A surface rich in alanine and leucine poses a chemical problem: it offers few side chains for hydrogen bonding and few deep pockets, so a binder must find its fit on shallow, largely nonpolar ground. The site studied here, on the ribosomal protein S18 acetylase RimI-like enzyme of Naumannella halotolerans, was of this kind, made of two helical stretches and a loop with charged residues scattered among them. All structures and binding changes were computed, and none was measured in the lab.

Target sequence: MHTEPGTTIRRARLADVTVWVETLIEATIATYDFGPEFASLRRSETAEQLAEATAALADPRYALWLAEDAEGPLGVAETGPGPQGWEIELGFPAPRVEHQLIKLYLLPRAQGRGLGQAMLQRALGTDRAYLWVFASNRRAVEFYQRHGFVDEGIDADSGPTWANMAMRRLIRTD

Starting binder, a 64-residue minibinder: MTEEEKEEYRKELESLLKELEEEAEDPSPSEREQFERYKELIDEAVDEGDEEIARALLKVLKKN

The predicted pose of the binder on its target:
């Protein structure tokens, strides 16, 4: 697997946390273009996202990943143990594997460059893992399926701050 | 941040971490590594004067 020359994908460090969080927020807004109210809500979560990313750096079971080139950040990813607290609270069946791809988001300028696959390879390699993806994001669903993830038939409601989009749980065991 | 502000952040962060360490009876290897990582993160944030991250650490450590 190869990335373009001048592009790096690496573990984020403390000095990267602010950029990592900003990149996550902006990529989310760009991916789910629901207008200025949605964008404002996502940006209002900055302090909470900073705390969560910082906690992840302190926890050896988590990894934060940053993709960048000479012009700046391109995308972010996060892995760690599942189930997360919200999954437990909603009472879903226990995932068959503990490793979770928690986040994978690319900025618009990172699209069409093979970076999604490169990020997935760095964050998970060939590991067994599971993830949640919005069902309406058909490009993302197809991307994960091409990389060995299959639909478990488990759905969740994302809640009103995410326009109640349906999320699907996908798993890769092989 | 001024040197005085750095010392105030360090004192509070270290105090919160010490409380967490004292509340953990017989911590797991993962928990012990996590405490060491917090120590490193506190030192880095305070030494570099990164107030935004120092505040994030306060929020994380106060939740516990």
């Amino acid at each position: 697997m190869h990335t373009e020359p001048g592009t790096t994908i690496r573990r984020a460090r403390l000095a990267d946390v602010t950029v990592w969080v900003e990149t996550l927020i902006e990529a989310t807004i760009a991916t789910y273009d629901f207008g200025p109210e949605f964008a404002s809500l996502r940006r209002s979560e900055t302090a909470e996202q900073l705390a969560e990313a910082t906690a992840a750096l302190a926890d050896p079971r988590y990894a934060l990943w940053l993709a960048e080139d000479a012009e700046g950040p391109l995308g972010v990813a996060e892995t760690g143990p599942g189930p997360q607290g919200w999954e437990i609270e909603l009472g879903f069946p226990a995932p068959r594997v503990e490793h979770q791809l928690i986040k994978l988001y690319l900025l618009p300028r990172a699209q069409g460059r093979g970076l999604g696959q490169a990020m997935l390879q760095r964050a998970l390699g060939t590991d067994r893992a599971y993830l949640w993806v919005f069902a309406s994001n058909r490009r993302a669903v197809e991307f994960y399926q091409r990389h060995g993830f299959v639909d478990e038939g488990i759905d969740a409601d994302s809640g009103p701050t995410w326009a109640n989009m349906a999320m699907r749980r996908l798993i890769r065991t092989d | 941040m001024t040197e005085e502000e750095k010392e105030e952040y360090r004192k509070e962060l270290e105090s919160l971490l010490k409380e967490l360490e004292e509340e953990a009876e017989d911590p797991s290897p993962s928990e012990r590594e996590q405490f060491e990582r917090y120590k490193e993160l506190i030192d880095e944030a305070v030494d570099e004067g990164d107030e935004e991250i120092a505040r994030a650490l306060l929020k994380v450590l106060k939740k516990n």

The binder faced the site with its second and third helices. Every mutation was in the binder, and each mutant was built on and compared with the reference, the best design up to that point.

## Mutant 1: E44H and I53K

Versus the reference, E44H with I53K was predicted to bind far worse. Glu44 in helix 2 had rested on the target's Leu14, and Ile53 in helix 3 on its Leu14 and Val17. No reliable complex emerged. Burying a lysine charge against those nonpolar groups was a plausible cause, though the histidine may have contributed.

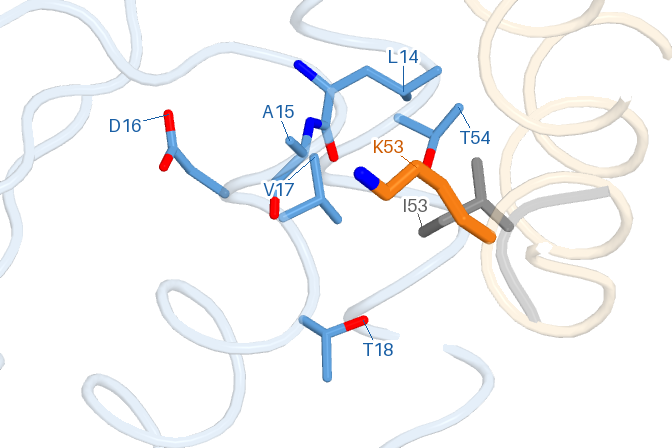
I53K laid onto the earlier pose near target Leu14, Val17 and Thr18, with the old side chain gray, the new one orange and target residues blue. Throughout, dashed lines are the polar contacts of just the one model drawn; the text follows the consensus of the predictions, so the two can differ.

## Mutant 2: Q34M and K59M

Next to the reference, the Q34M and K59M mutant bound better in the prediction. Met34 kept the glutamine's contact with target Ala58, while Met59 kept the lysine's contact with target Ala51 and added Ala47. Flexible nonpolar chains probably suited these alanine methyl groups better than polar ones. Both mutations were carried forward, their separate contributions unknown.

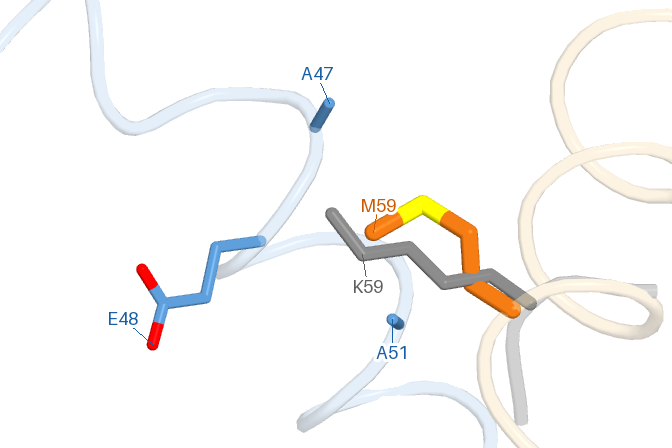
K59M beside target Ala47, Glu48 and Ala51.

## Mutant 3: Y38F

With Y38F adopted, the target was expected to be held more weakly. The ring still lay against target Ala58, but elsewhere the binder's Glu52 lost its hydrogen bond to target Thr18. The tyrosine hydroxyl had no identified partner on the target, so the contacts did not explain why removing it mattered.

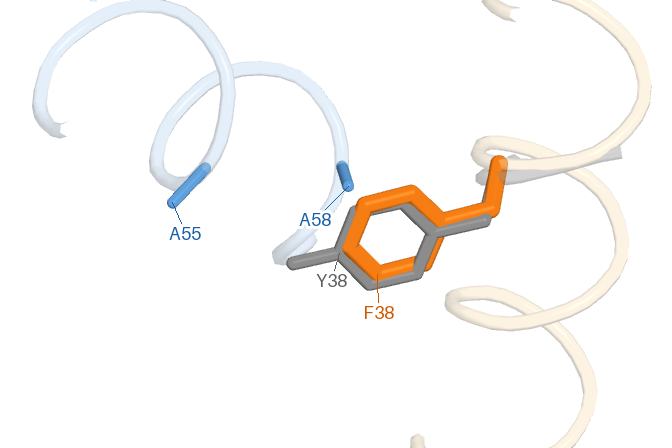
Y38F beside target Ala55 and Ala58.

## Mutant 4: L41V and E52W

The model suggested that L41V with E52W greatly loosened binding. Leu41 had bridged the target's Leu14, Leu57 and Ala58, while Glu52 had bonded to its Thr18 and touched its Leu50. The mutant could not be placed with confidence. Valine may have been too short for the bridge, or tryptophan too bulky for its position.

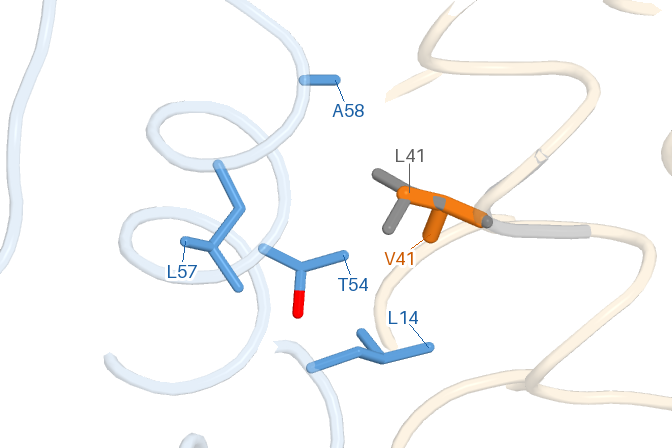
L41V among target Leu14, Thr54, Leu57 and Ala58.

## Mutant 5: R37M and Y38W

When the binder took on R37M and Y38W, the predicted result was a large loss of binding. Arg37 had hydrogen-bonded to the backbone of target Leu57, and both original residues had leaned on target Ala58. The new binding geometry was uncertain. Methionine's side chain could not supply that bond, and tryptophan may have crowded the end of the target helix.

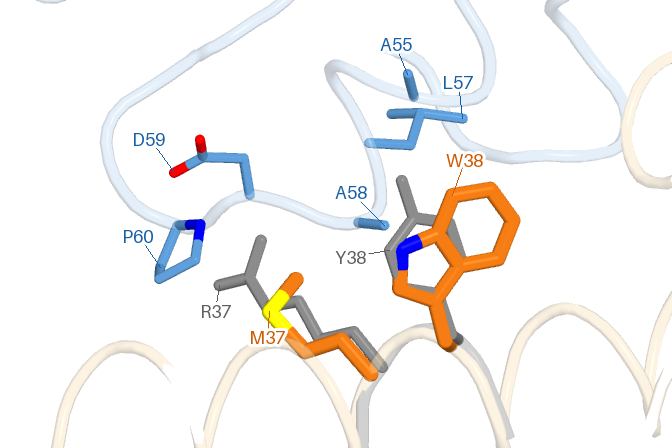
R37M and Y38W near target Leu57, Ala58 and Pro60.

## Mutant 6: E44Y and V60L

E44Y with V60L was computed to bind far worse than the reference, with no dependable pose. Glu44 had touched target Leu14, and Val60 had sat against target Ala51 and Ala55. Both replacements were larger, so either might have held the helices off the surface.

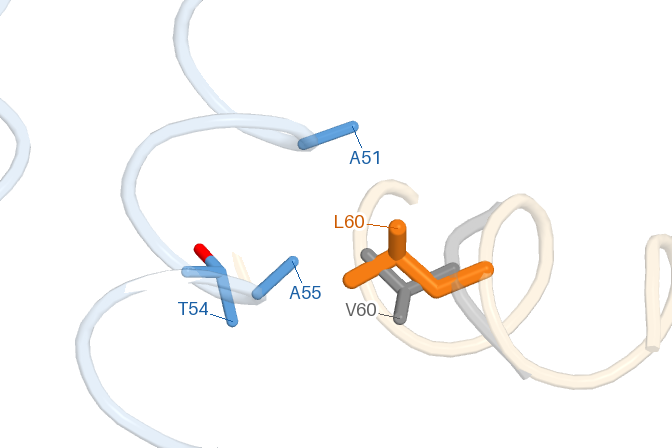
V60L facing target Ala51, Thr54 and Ala55.

## Mutant 7: E33F and I53Y

Next to the reference, the E33F and I53Y mutant bound far worse in the model. Glu33 had met target Pro60, and Ile53 had covered target Leu14 and Val17, but the mutant found no convincing placement. Although aromatic rings often pack well on proline and leucine, one or both may have been the wrong shape here.

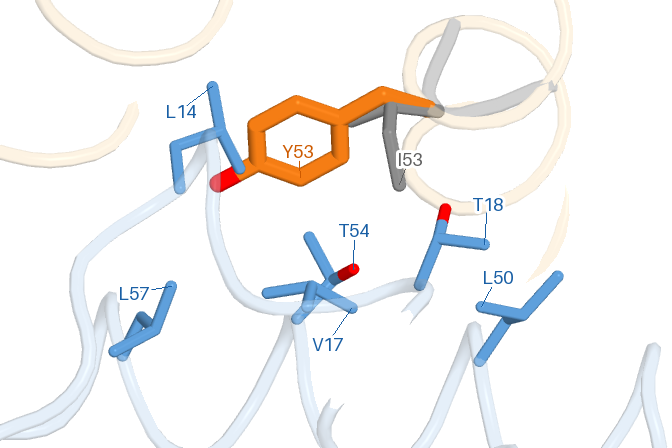
I53Y laid onto the earlier pose near target Leu14, Val17 and Leu50.

## Mutant 8: A56M and M59V

With A56M and M59V, the predicted hold on the target was much weaker, and the pose was unresolved. Ala56 had lain against target Leu50, perhaps with no room for methionine. Valine, which is short and less favorable in helices, may also have failed to span target Ala47 and Ala51 as Met59 had.

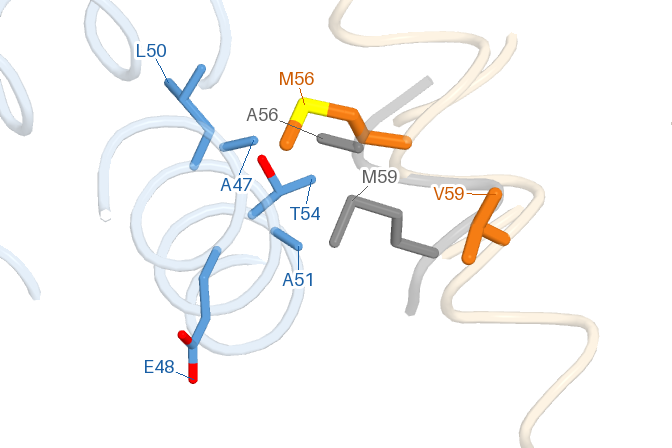
A56M and M59V along target Ala47, Leu50 and Ala51.

## Mutant 9: L41M

The modeled complex suggested that L41M tightened binding. Met41 kept the leucine's contacts with target Leu14, Leu57 and Ala58 and also reached Thr54. Its longer, unbranched chain probably filled the space between the two target helices more fully, which would also fit the earlier result with the shorter valine. L41M joined the reference.

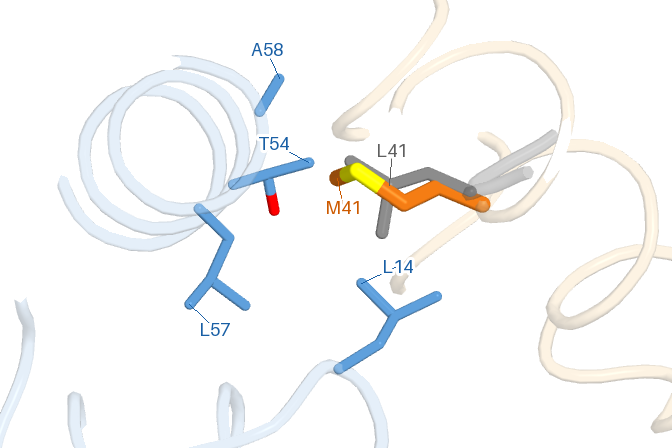
L41M among target Leu14, Thr54, Leu57 and Ala58.

## Mutant 10: R37N and K63R

On taking R37N and K63R, the binder showed a predicted improvement in binding. Arg37 had bonded to the backbone of target Leu57 and touched Pro60, but lay near the like charge of target Arg11. Asn37 bonded to the Ala58 backbone instead, plausibly keeping a polar anchor without the repulsion.

Arg63 grazed target Ala51 and Glu52, where the lysine had made no lasting contact, and the binder's Met34 gained target Asp59. Both mutations were kept, and neither could be credited alone.

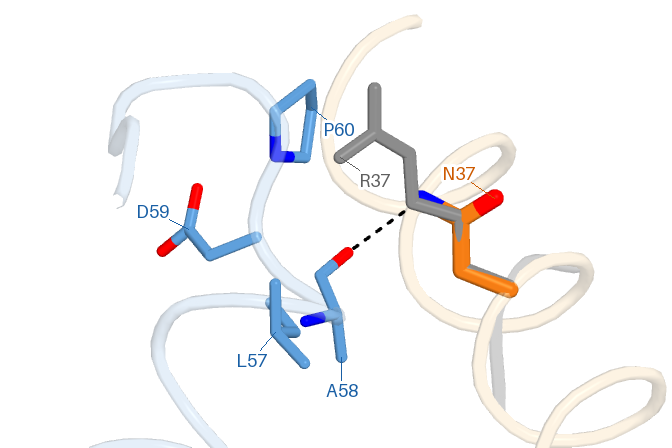
R37N beside target Leu57, Ala58, Asp59 and Pro60.

## Mutant 11: E40D and D43E

Versus the reference, E40D with D43E was predicted to bind about equally well. Neither helix 2 position touched the target consistently, before or after, and both kept their negative charge. The reference stayed as it was.

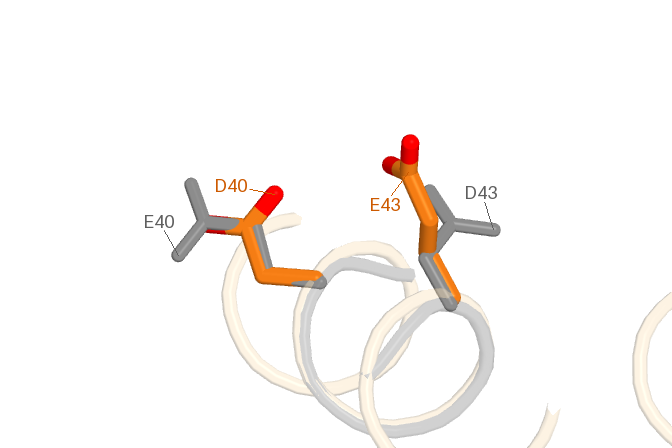
E40D and D43E, with no target residue close enough to be drawn.

## Mutant 12: E21I, S30D and E52I

The E21I, S30D and E52I mutant was computed to bind better than the reference. Position 21, in helix 1, stayed clear of the target. Asp30 settled against target Pro60, which serine had only brushed. Ile52 gave up the hydrogen bond to target Thr18 but kept contact with Leu50, a natural partner for a nonpolar chain.

That bond was therefore dispensable in this combination, although the source of the gain was not isolated. All three mutations were carried forward.

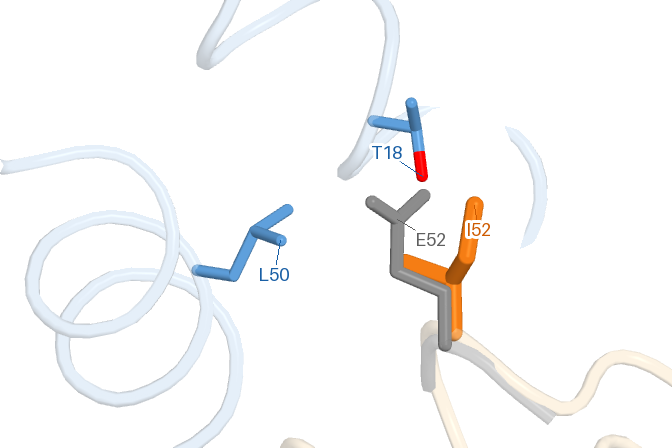
E52I beside target Thr18 and Leu50.

## Mutant 13: A56N

With A56N in place, the target was expected to be held more weakly. Asn56 kept the alanine's contact with target Leu50, and both it and the binder's Val60 reached target Thr54. However, Ile52 lost target Leu50 and Met59 lost target Ala47. The larger side chain seemed to shift helix 3, gaining local contact at its neighbors' expense.

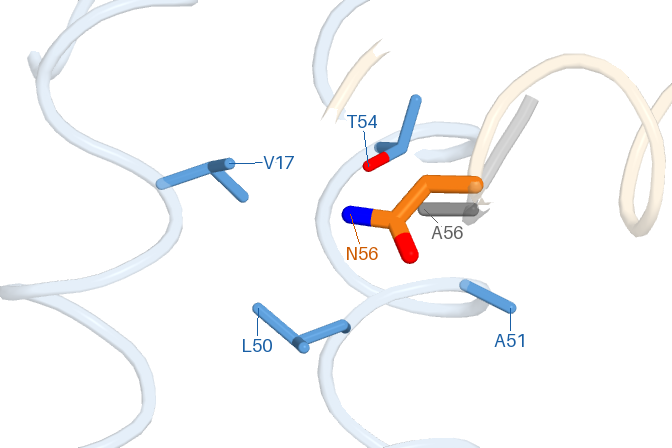
A56N among target Val17, Leu50, Ala51 and Thr54.

## Mutant 14: E33Y and V60L

The model indicated that E33Y with V60L loosened binding considerably. Tyr33 still touched target Pro60, while Leu60 kept target Ala55 but traded Ala51 for Thr54. This small rearrangement hardly explained so large a loss.

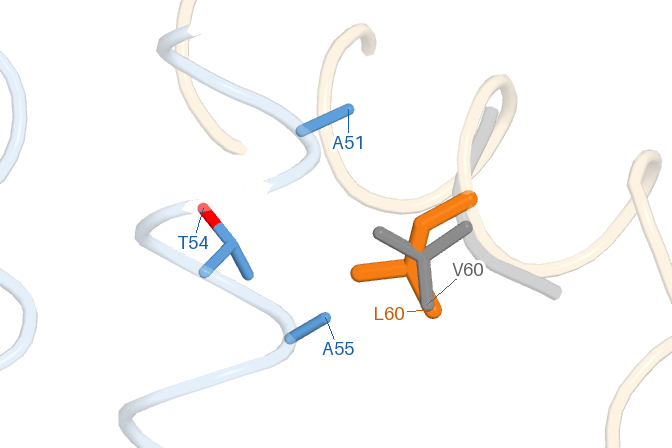
V60L near target Ala51, Thr54 and Ala55.

## Mutant 15: A56N and R63D

When the binder took on A56N and R63D, the predicted result was a loss of binding. Asn56 only skimmed target Val17, Leu50 and Thr54, and its neighbors shifted contacts as in mutant 13. In the current reference, Arg63 formed a salt bridge with target Glu48, whereas Asp63 had no steady partner. Since A56N alone had also lost ground, the value of the bridge remained uncertain.

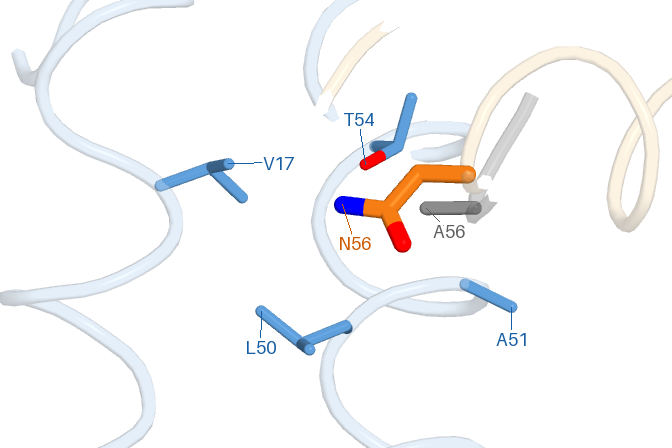
A56N near target Val17, Leu50 and Thr54.

## Mutant 16: E33W and V60L

Versus the reference, E33W with V60L was predicted to bind far worse. Trp33 left target Pro60 and made only glancing contact with Ala58, while Leu60 kept the valine's partners, target Ala51 and Ala55. Every V60L mutant so far had fared badly, but each also carried a new aromatic residue, so the blame could not be assigned.

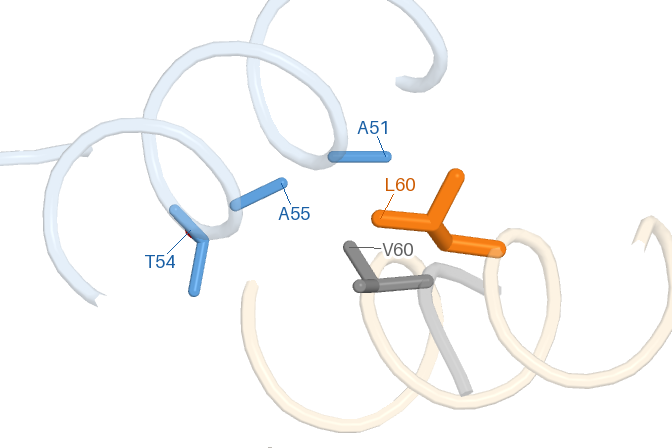
V60L against target Ala51 and Ala55.

## Mutant 17: E44D, A56P and R63L

Next to the reference, the E44D, A56P and R63L mutant bound far worse in the prediction. The shorter Asp44 no longer reached target Leu14, and Leu63 could not pair with target Glu48. Pro56 still touched target Leu50, but proline lacks the backbone NH that a helix needs and may have distorted helix 3. Ile52 also lost target Leu50, and Met34 lost target Asp59.

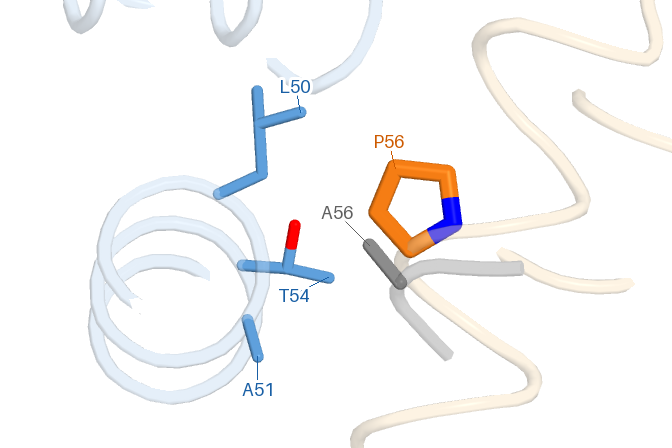
A56P beside target Leu50, Ala51 and Thr54.

## Mutant 18: I53Q

With I53Q, the computed hold on the target was far weaker. Gln53 still touched target Leu14 and gained a hydrogen bond to its backbone, but lost Val17. Elsewhere, Val60 gained target Thr54 and Met34 lost target Asp59. The new bond apparently could not replace isoleucine's nonpolar fit, a reading consistent with the lysine and tyrosine mutants.

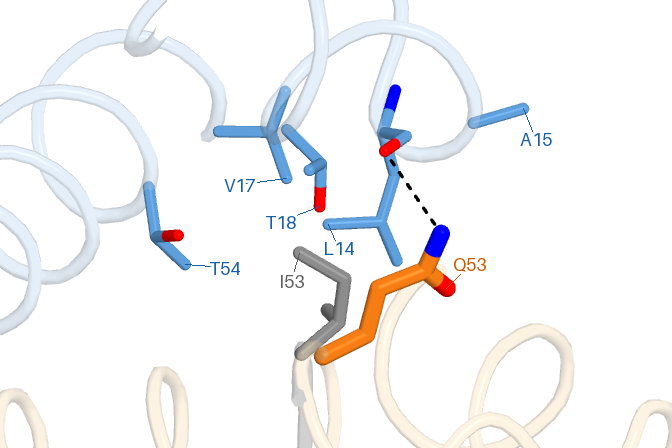
I53Q near target Leu14, Val17 and Thr18.

## Mutant 19: Y38E, L57Y and M59E

The model suggested that Y38E, L57Y and M59E together greatly loosened binding, leaving no trustworthy pose. The binder's Tyr38 had covered target Ala58, its Leu57 target Thr54, and its Met59 target Ala47 and Ala51. The glutamates may have put charge against methyl groups, and the new tyrosine may have been too large.

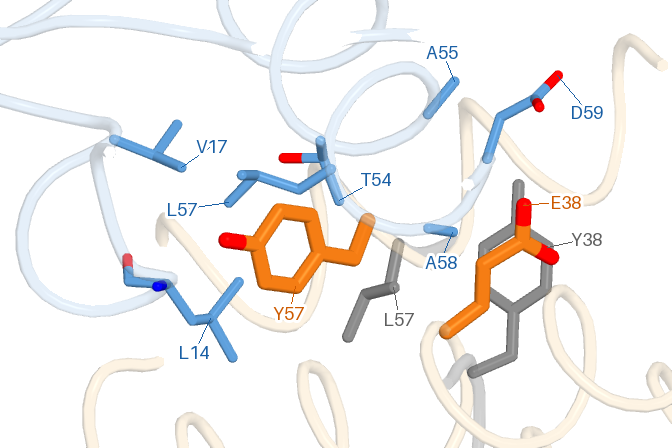
Y38E and L57Y laid onto the earlier pose near target Thr54, Ala55 and Ala58.

## What this target wanted from a binder

The best design was mutant 12, carrying E21I, S30D, Q34M, R37N, L41M, E52I, K59M and K63R. It had a confidently modeled interface and was predicted to bind far better than the start.

Final sequence: MTEEEKEEYRKELESLLKELIEEAEDPSPDEREMFENYKEMIDEAVDEGDEIIARALLMVLKRN

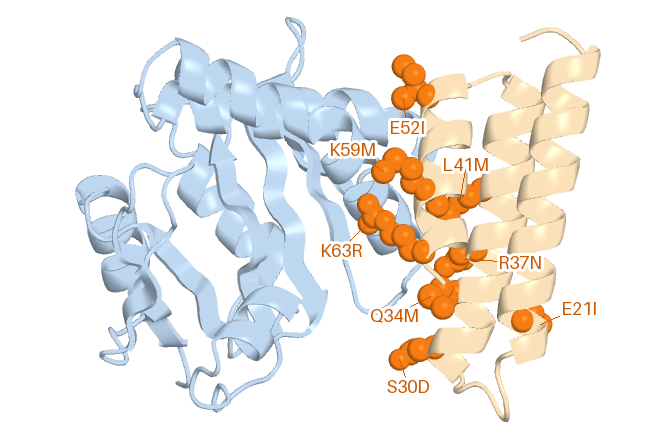
The whole final complex, with the target pale blue, the binder pale orange and the side chains that differ from the start as orange spheres.

The predictions favored a closely fitted nonpolar center, and single mutations gave the clearest evidence. They supported methionine at binder position 41, between the target helices, and isoleucine at 53, on target Leu14 and Val17. They also supported the small alanine at 56, against target Leu50, and tyrosine over phenylalanine at 38.

Combined mutations gave less certain support to nonpolar Met34, Ile52 and Met59 in the binder, and to polar groups at its edges: Asp30 by target Pro60, Asn37 on the Ala58 backbone and Arg63 opposite Glu48. The binder's Glu33, Glu44, Leu57 and Val60 completed the interface and were never improved upon.

The predictions argued against a polar side chain at binder position 53 and against enlarging position 56. More tentatively, they disfavored proline in helix 3, charges facing the target's alanines, leucine at binder position 60 and new aromatic bulk across the interface.